# Side-chain swaps in a nanobody against a bacterial nucleotidyltransferase domain

The target was a bacterial polymerase beta nucleotidyltransferase domain-containing protein, possibly a single domain of it.

Target sequence: MERIYEEIAKIGRRNRVQKIVLFGSRARNTNHEKSDIDIAVYGCDDFEQFQHEVEEQTWTLLQYDIIDMEQDGISEELKQEIKKDGVILYEKI

Starting nanobody: QVQLQESGGGLVQAGGSLRLSCAASGSDFDGILMTWYRQAPGKQREWVATMIDVEIMSYASSVEGRFTLSRDNAKNTVYLQMNSLKPEDTAVYYCNLLTLDGVYWGQGTQVTVSS

In silico complex, binder last:
């Protein structure tokens, strides 16, 4: 069985990120079988490492669209989409 | 198709306990992320707790130490044991299941904590 979301959550935990949120078509149930996996990460100190681990250590042919929410220039439209449709994969508190 | 059935809500006095259940049916769900959310009237939906793995759980700070996740694999059911309930815990509690085939929500179960 494919456990991609569990693997992403475990990667987030060991990288000590604050939160990972699924967004986009998969979060809205409008996706196709080959749709990207769109995730937003919050509070990630080493984004390049996090992205590398997600892309190298998960077993899927699907592509990721991974957004570092700590970067400058995040659009208001994206923030509203995540707030409206987002589904939490991992949250540290 | 995946179907979620929530149960266990009700009216309870402050300091009391409830156990919510979220039973999943449809196909093999091993390794599926299950999350509880809640929504009080007039407020945004709030994350409560996530079962990442049978051994790995995370909780919102507002409920940590009072709420406990568990799972019965034979029944394909996740439980939320809610202890030391406070009026602030009053909300509709929703079970959420995240799979590659889709995001599934239960119908919600009302929890009301009287002071």

The site combined a target helix bearing Tyr5, Glu6, Lys10 and Arg13, a strand from Val87 to Glu91, and a patch around Arg26 and Asn29. The nanobody met it with its three variable loops (CDR1 to CDR3) and framework residues Tyr37 and Trp47.

All complexes here were modeled, and all binding outcomes were predicted from them, not measured. Each design was built on and compared with the baseline, the best design up to that point. Swaps are always in the binder, and numbering is sequential along each chain, not an antibody scheme.

## Design 1

Asn96Ile replaced a polar CDR3 residue that only grazed target Val87. Predicted binding was stronger, and this became the baseline.

Ile96 made equally little contact, but binder Leu100 gained packing on target Ile37 and Leu62, while binder Leu98 and Val103 lost some of theirs. The benefit may have come indirectly, through a resettling of CDR3.

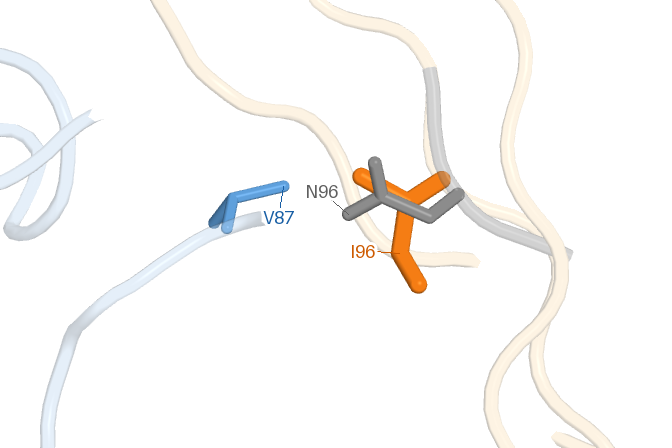
Asn96Ile beside target Val87, with the old side chain gray, the new one orange and target residues blue. These views use one predicted model apiece and draw its polar contacts as dashes; the description keeps to bonds found in a majority of the models.

## Design 2

Gly31Asp and Ile32Arg in CDR1 came with Leu98Ile in CDR3. Gly31 had brushed target Glu2, Arg3 and Glu6, Ile32 had rested on Glu2, and Leu98 on Tyr5 and Val87. The combination was expected to help, and all three swaps were kept.

Asp31 formed a backbone hydrogen bond to target Arg3, Arg32 lay against Met1, and Ile98 added Leu89 to its hydrophobic partners. Binder residues 30 and 33 also gained backbone hydrogen bonds to the helix. Better seating of either loop could explain the gain.

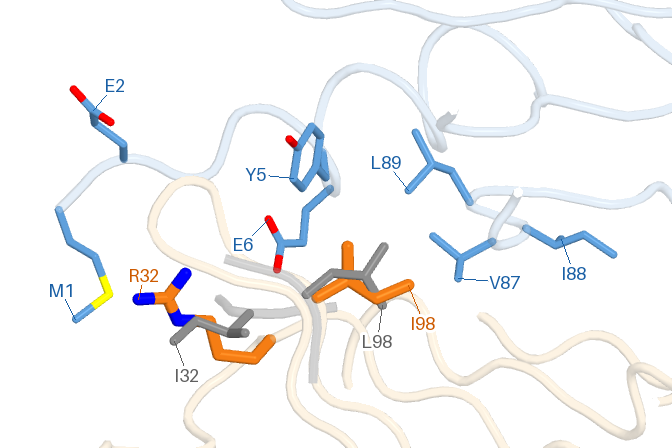
Leu98Ile and Ile32Arg with target Met1, Glu2, Tyr5, Glu6 and Val87 to Leu89.

## Design 3

The swaps were Asp30Asn, Asp31Asn, Thr50Val and Gly102Asp. Both aspartates had backbone hydrogen bonds to target Arg3, Thr50 skimmed Ile88 and Leu89, and Gly102 skimmed Asn29. Predicted binding weakened, so the baseline stood.

Those contacts all survived, and binder Asp101 gained a backbone hydrogen bond to target Asn31, so contacts did not explain the decline. Removing two negative charges near target Arg3 was one possible cause.

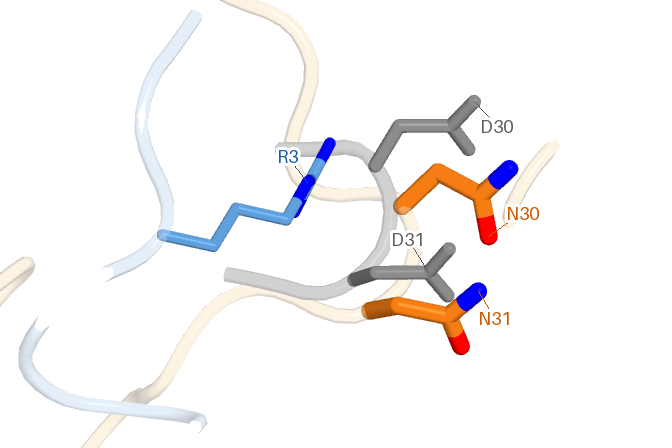
Asp31Asn and Asp30Asn beside target Arg3.

## Design 4

Asp30Ser, Val54Glu and Met57Thr were joined by Ile96Asn, a return to the starting residue. Only Asp30 had a steady contact, its backbone hydrogen bond to target Arg3. This design became the baseline, with stronger predicted binding.

Ser30 kept that bond, Glu54 and Thr57 stayed clear of the target, and Asn96 grazed Val87. Binder Tyr37 and Trp105 gained packing on target Ile88 and Val87, though a few contacts lapsed elsewhere. No swap could be singled out, but the design evidently tolerated losing both the acid at 30 and the isoleucine at 96.

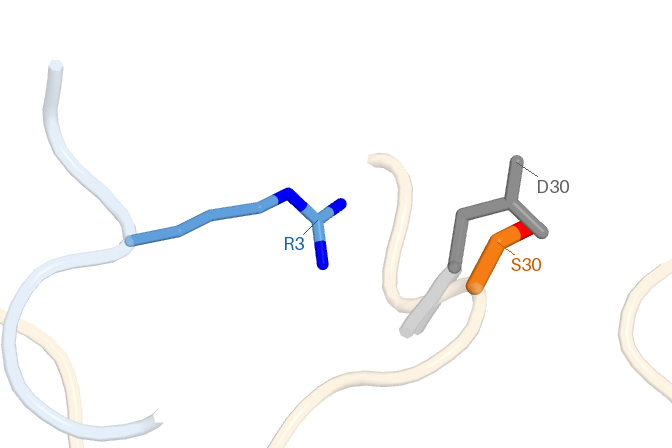
Asp30Ser beside target Arg3.

## Design 5

Leu33Ile in CDR1 was paired with Ile56Thr in CDR2. Leu33 had packed on target Glu6 and Leu89, with a backbone hydrogen bond to Glu6, and Ile56 had lain along Lys10 and Arg13. The pair was expected to hurt and was dropped.

Ile33 added target Tyr5 but lacked the hydrogen bond, and Thr56 reached only Arg13. Binder Ser30 lost its bond to Arg3 as well. The smaller, polar threonine may have covered the long lysine and arginine stems less well, though neither swap was isolated.

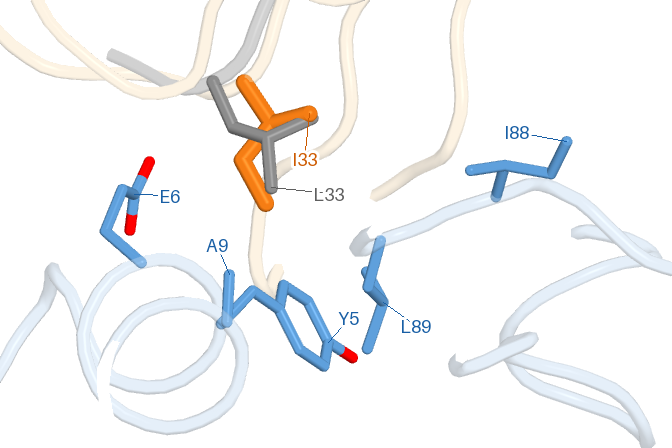
Leu33Ile with target Tyr5, Glu6, Ala9, Ile88 and Leu89.

## Design 6

This design combined Leu33Arg, Thr35Leu, Ile52Gly and Ile56Val. Leu33 had sat against target Glu6 and Leu89, Thr35 marginally against Ile88, Ile52 against Glu6, and Ile56 against Lys10 and Arg13. Predicted binding was far weaker, and nothing was kept.

The model gave no reliable placement, so new contacts could not be read. Putting a charge near target Leu89 while trimming two hydrophobic CDR2 side chains plausibly undermined the packing.

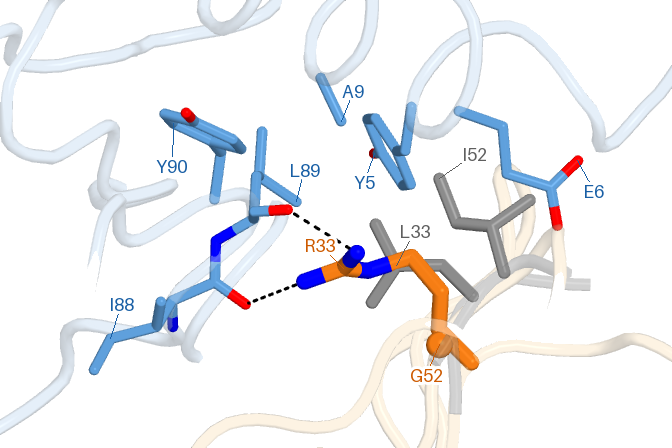
Leu33Arg and Ile52Gly with target Tyr5, Glu6, Ala9 and Ile88 to Tyr90.

## Design 7

Arg32Met, Leu33Ile, Ile98Leu and Thr99Ser were made together. By now Arg32 had a salt bridge to target Glu6, a hydrogen bond to the Glu2 backbone and packing on the like-charged Arg3. Leu33 held Glu6 and Leu89, Ile98 touched Tyr5, Val87 and Leu89, and Thr99 brushed Tyr5. The set was expected to hurt badly and was discarded.

Met32 found no steady partner, and Ile33 packed on target Tyr5 and Leu89 without holding Glu6. Positions 98 and 99 kept their contacts, but binder Trp105 left Val87. Losing the polar links to the helix was a likely contributor.

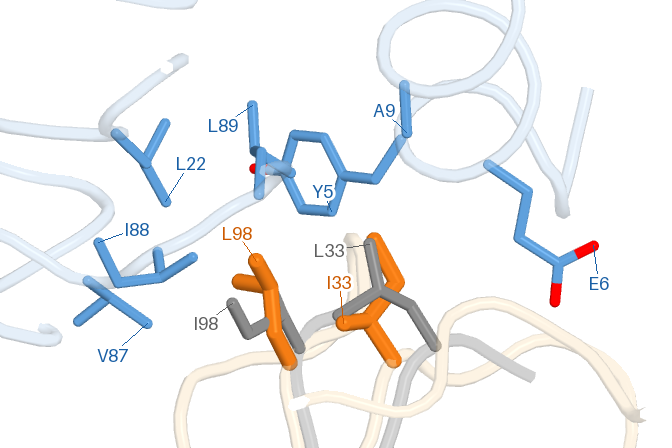
Ile98Leu and Leu33Ile with target Tyr5, Glu6, Leu22 and Val87 to Leu89.

## Design 8

Ile98Leu and Thr99Ala changed only CDR3, where Ile98 sat among target Tyr5, Val87 and Leu89 and Thr99 lightly met Tyr5. The baseline stayed, because predicted binding was weaker.

Leu98 kept all three partners and added target Leu22, while Ala99 still brushed Tyr5. Binder Trp105 again lost Val87. Both swaps removed a beta-branched side chain, which may have altered the loop's shape.

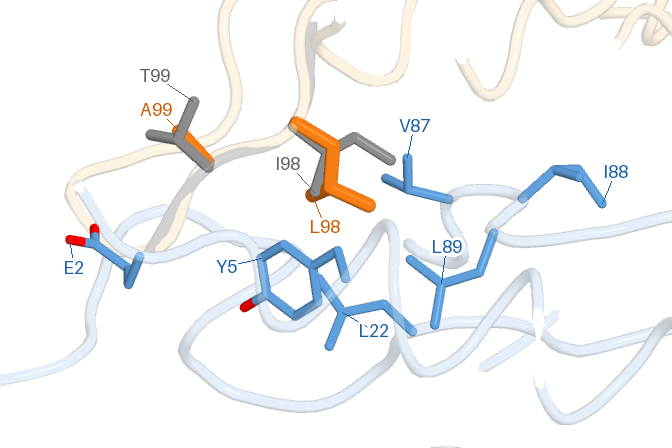
Ile98Leu and Thr99Ala with target Glu2, Tyr5, Leu22 and Val87 to Leu89.

## Design 9

Leu33Arg was paired with Gly102Leu. Leu33 had bridged target Glu6 and Leu89, while Gly102 had hardly touched Asn29. Predicted binding fell sharply, and both swaps were dropped.

No dependable pose emerged, as in the earlier Arg33 design. This suggested that the nearby target Glu6 could not compensate for a charge in a largely hydrophobic spot, although replacing a flexible glycine might also have strained CDR3.

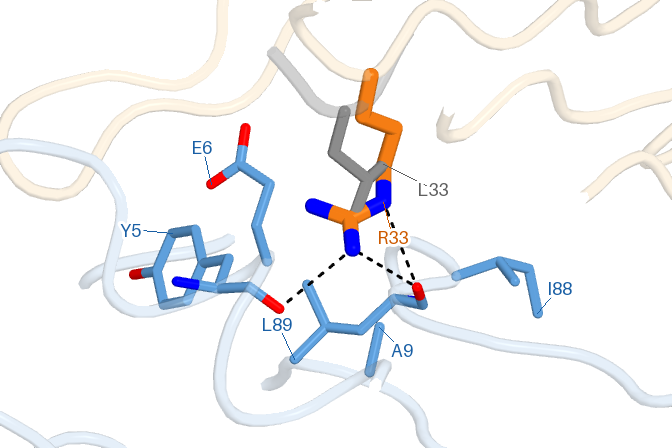
Leu33Arg with target Tyr5, Glu6, Ala9, Ile88 and Leu89.

## Design 10

Phe29Val and Leu33Ile both lay in CDR1. Phe29 had no steady target contact, while Leu33 had its packing on Glu6 and Leu89 and its backbone bond to Glu6. The pair was expected to help and entered the baseline.

Val29 also stayed off the target. Ile33 added Tyr5 and, unlike in designs 5 and 7, kept the hydrogen bond to Glu6. Its value apparently depended on the accompanying swaps, and the smaller residue at 29 may have helped the loop settle.

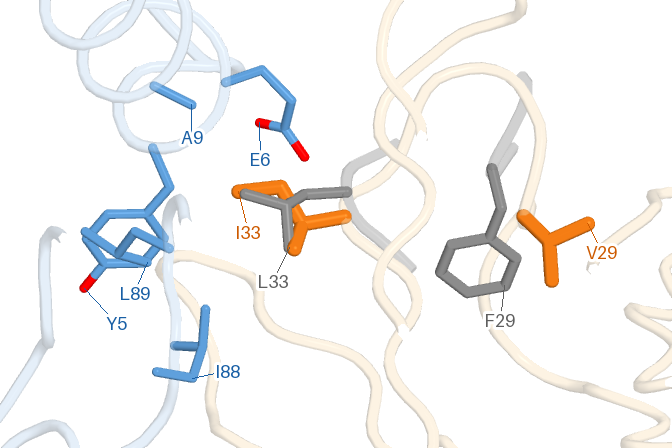
Leu33Ile and Phe29Val with target Tyr5, Glu6, Ala9, Ile88 and Leu89.

## Design 11

The swaps were Ser30Thr, Ile33Leu and Ile52Arg. Ser30 had a backbone bond to target Arg3, Ile33 held Tyr5, Glu6 and Leu89, and Ile52 lightly touched Glu6, Ala9, Leu89 and Tyr90. Much weaker predicted binding left the baseline unchanged.

Arg52 packed on target Tyr90 and hydrogen-bonded to the Glu91 backbone. However, binder residues 30 and 31 both released Arg3, and Leu33 kept only Leu89. The long arginine may have gained its strand contacts by tipping CDR1 off the helix.

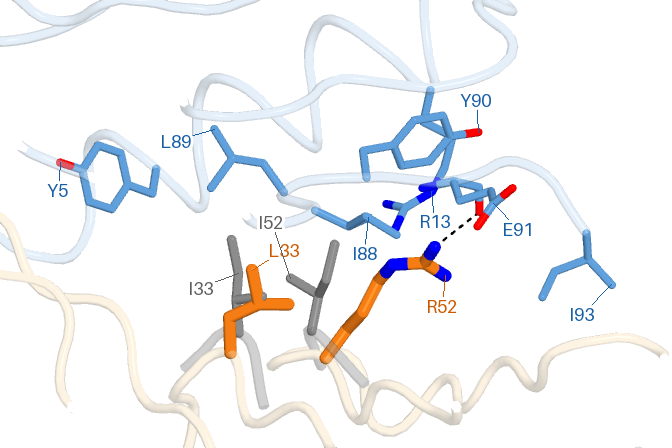
Ile33Leu and Ile52Arg with target Tyr5, Arg13, Ile88 to Glu91 and Ile93.

## Design 12

Ser58Arg alone replaced a small CDR2 residue that hydrogen-bonded to the backbone of target Glu91. It was expected to hurt greatly and was not kept.

Arg58 retained the bond and packed on target Glu91, Lys92 and Ile93, but brought its positive charge close to Arg13. Binder Tyr37 and Val103 lost their packing on Ile88 and Val87. Extra bulk and charge repulsion probably outweighed the added contacts.

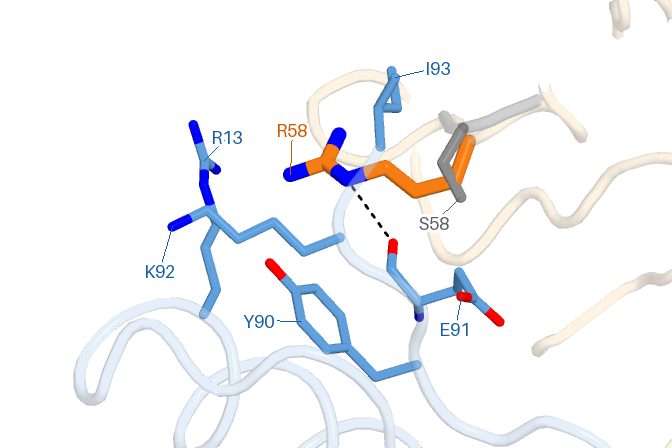
Ser58Arg with target Arg13 and Tyr90 to Ile93.

## Design 13

Val103Gln changed a CDR3 residue that packed on target Val87 and made a backbone hydrogen bond to Asn29. Predicted binding was far weaker, so valine stayed.

Gln103 kept that bond, packed on target Asn29 and hydrogen-bonded to the Ala27 backbone, but left Val87. Binder Tyr37, Gln44 and Trp105 also lost packing, despite gains by Ile98 and Leu100. A new polar bond seemed a poor trade for hydrophobic cover of the strand.

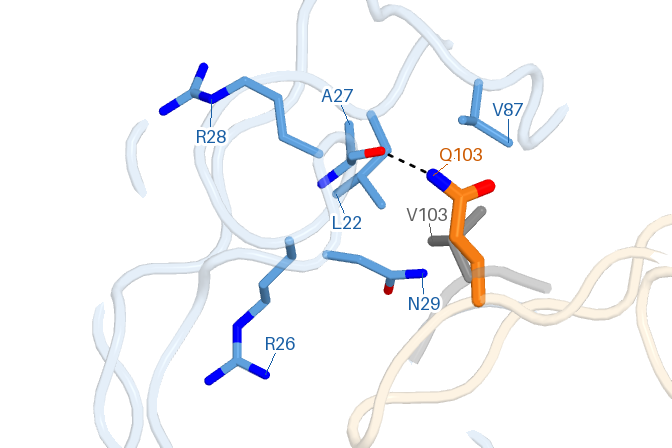
Val103Gln with target Leu22, Arg26 to Asn29 and Val87.

## Design 14

Ile33Pro replaced the residue that packed on target Tyr5, Glu6 and Leu89 and bonded through its backbone to Glu6. Predicted binding dropped steeply, and the swap was rejected.

Pro33 touched only target Tyr5, and both CDR1 bonds to Arg3 disappeared. Binder Asp31 and Asp53 ended up near the like-charged Glu6, although Asp53 gained a salt bridge to Lys10. Proline has no backbone NH and restricts the chain, which probably disrupted the loop's fit.

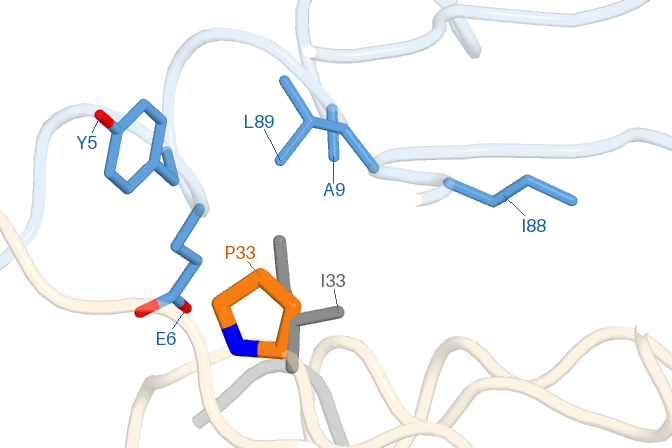
Ile33Pro with target Tyr5, Glu6, Ala9, Ile88 and Leu89.

## Design 15

Ile33Val, Thr50Val, Ile52Leu and Leu100Pro spanned all three loops. Ile33 had held target Tyr5, Glu6 and Leu89, while Thr50 and Ile52 had made only light contacts. Leu100 had packed on Ile4 and Tyr5, with a backbone hydrogen bond to Arg26. The combination was expected to hurt severely and was set aside.

The binder could not be placed with confidence. Proline at 100 was a plausible culprit, since it shortened the side chain and constrained the backbone, but the other swaps could have contributed.

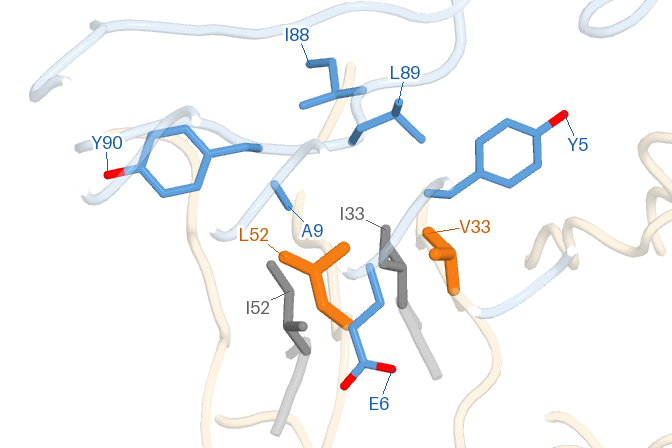
Ile33Val and Ile52Leu with target Tyr5, Glu6, Ala9 and Ile88 to Tyr90.

## Design 16

Ser30Gln, Asp31Glu and Ser58Gln lengthened three polar side chains. Ser30 and Asp31 had backbone bonds to target Arg3, and Ser58 bonded to the Glu91 backbone. Predicted binding came out weaker, and the shorter residues stayed.

All three bonds persisted, and Gln58 added packing on target Tyr90 and Glu91, so the contacts offered no explanation. Longer, more flexible side chains may have cost more to hold in place.

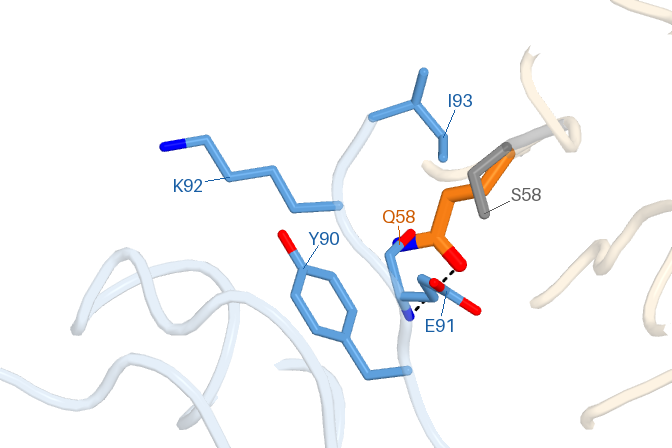
Ser58Gln with target Tyr90 to Ile93.

## Design 17

Ile33Gln and Val103His put polar groups at two hydrophobic positions. Ile33 had engaged target Tyr5, Glu6 and Leu89, and Val103 had engaged Val87 and Asn29. The pair was expected to hurt heavily and was dropped.

The modeled placement was too uncertain to read. Poorer cover of target Leu89 and Val87 would be consistent with the earlier polar swaps at both positions.

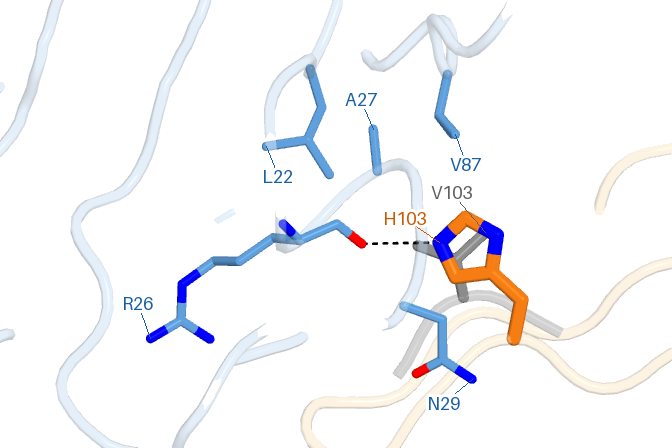
Val103His with target Leu22, Arg26, Ala27, Asn29 and Val87.

## The best design

Design 10 was the best overall, with a confidently modeled interface and far stronger predicted binding than the start. It carried Phe29Val, Asp30Ser, Gly31Asp, Ile32Arg, Leu33Ile, Val54Glu, Met57Thr and Leu98Ile.

Final nanobody: QVQLQESGGGLVQAGGSLRLSCAASGSDVSDRIMTWYRQAPGKQREWVATMIDEEITSYASSVEGRFTLSRDNAKNTVYLQMNSLKPEDTAVYYCNLITLDGVYWGQGTQVTVSS

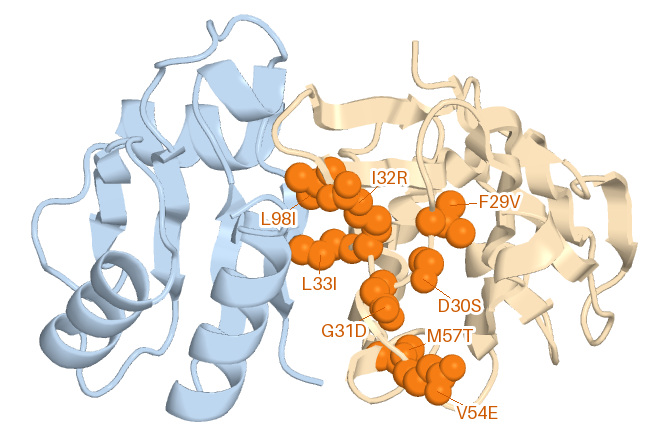
The final complex, with the target pale blue, the binder pale orange and side chains that differ from the start as orange spheres.

## What this target wants

The predictions favored aliphatic side chains over the target's hydrophobic patch: Ile33 on Tyr5 and Leu89, Ile98 on Tyr5, Val87 and Leu89, Leu100 on Ile4 and Tyr5, and Val103 on Val87. Binder Tyr37, Trp47 and Trp105 added aromatic cover of target Ile88 and Val87, and Ile56 lay against Arg13.

Around this core, they favored short polar residues at binder positions 30, 31 and 58, and arginine at 32, which ended in a salt bridge to target Glu2. Backbone hydrogen bonds tied CDR1 to target Arg3 and Glu6, and CDR3 to Arg26 and Asn29.

Single swaps argued most clearly against proline at 33, arginine at 58 and glutamine at 103. Combined swaps also cautioned against polar or charged residues at 33, arginine at 52 and proline at 100. Added contacts often came with weaker predicted binding, especially when the existing hold on the helix or strand was loosened.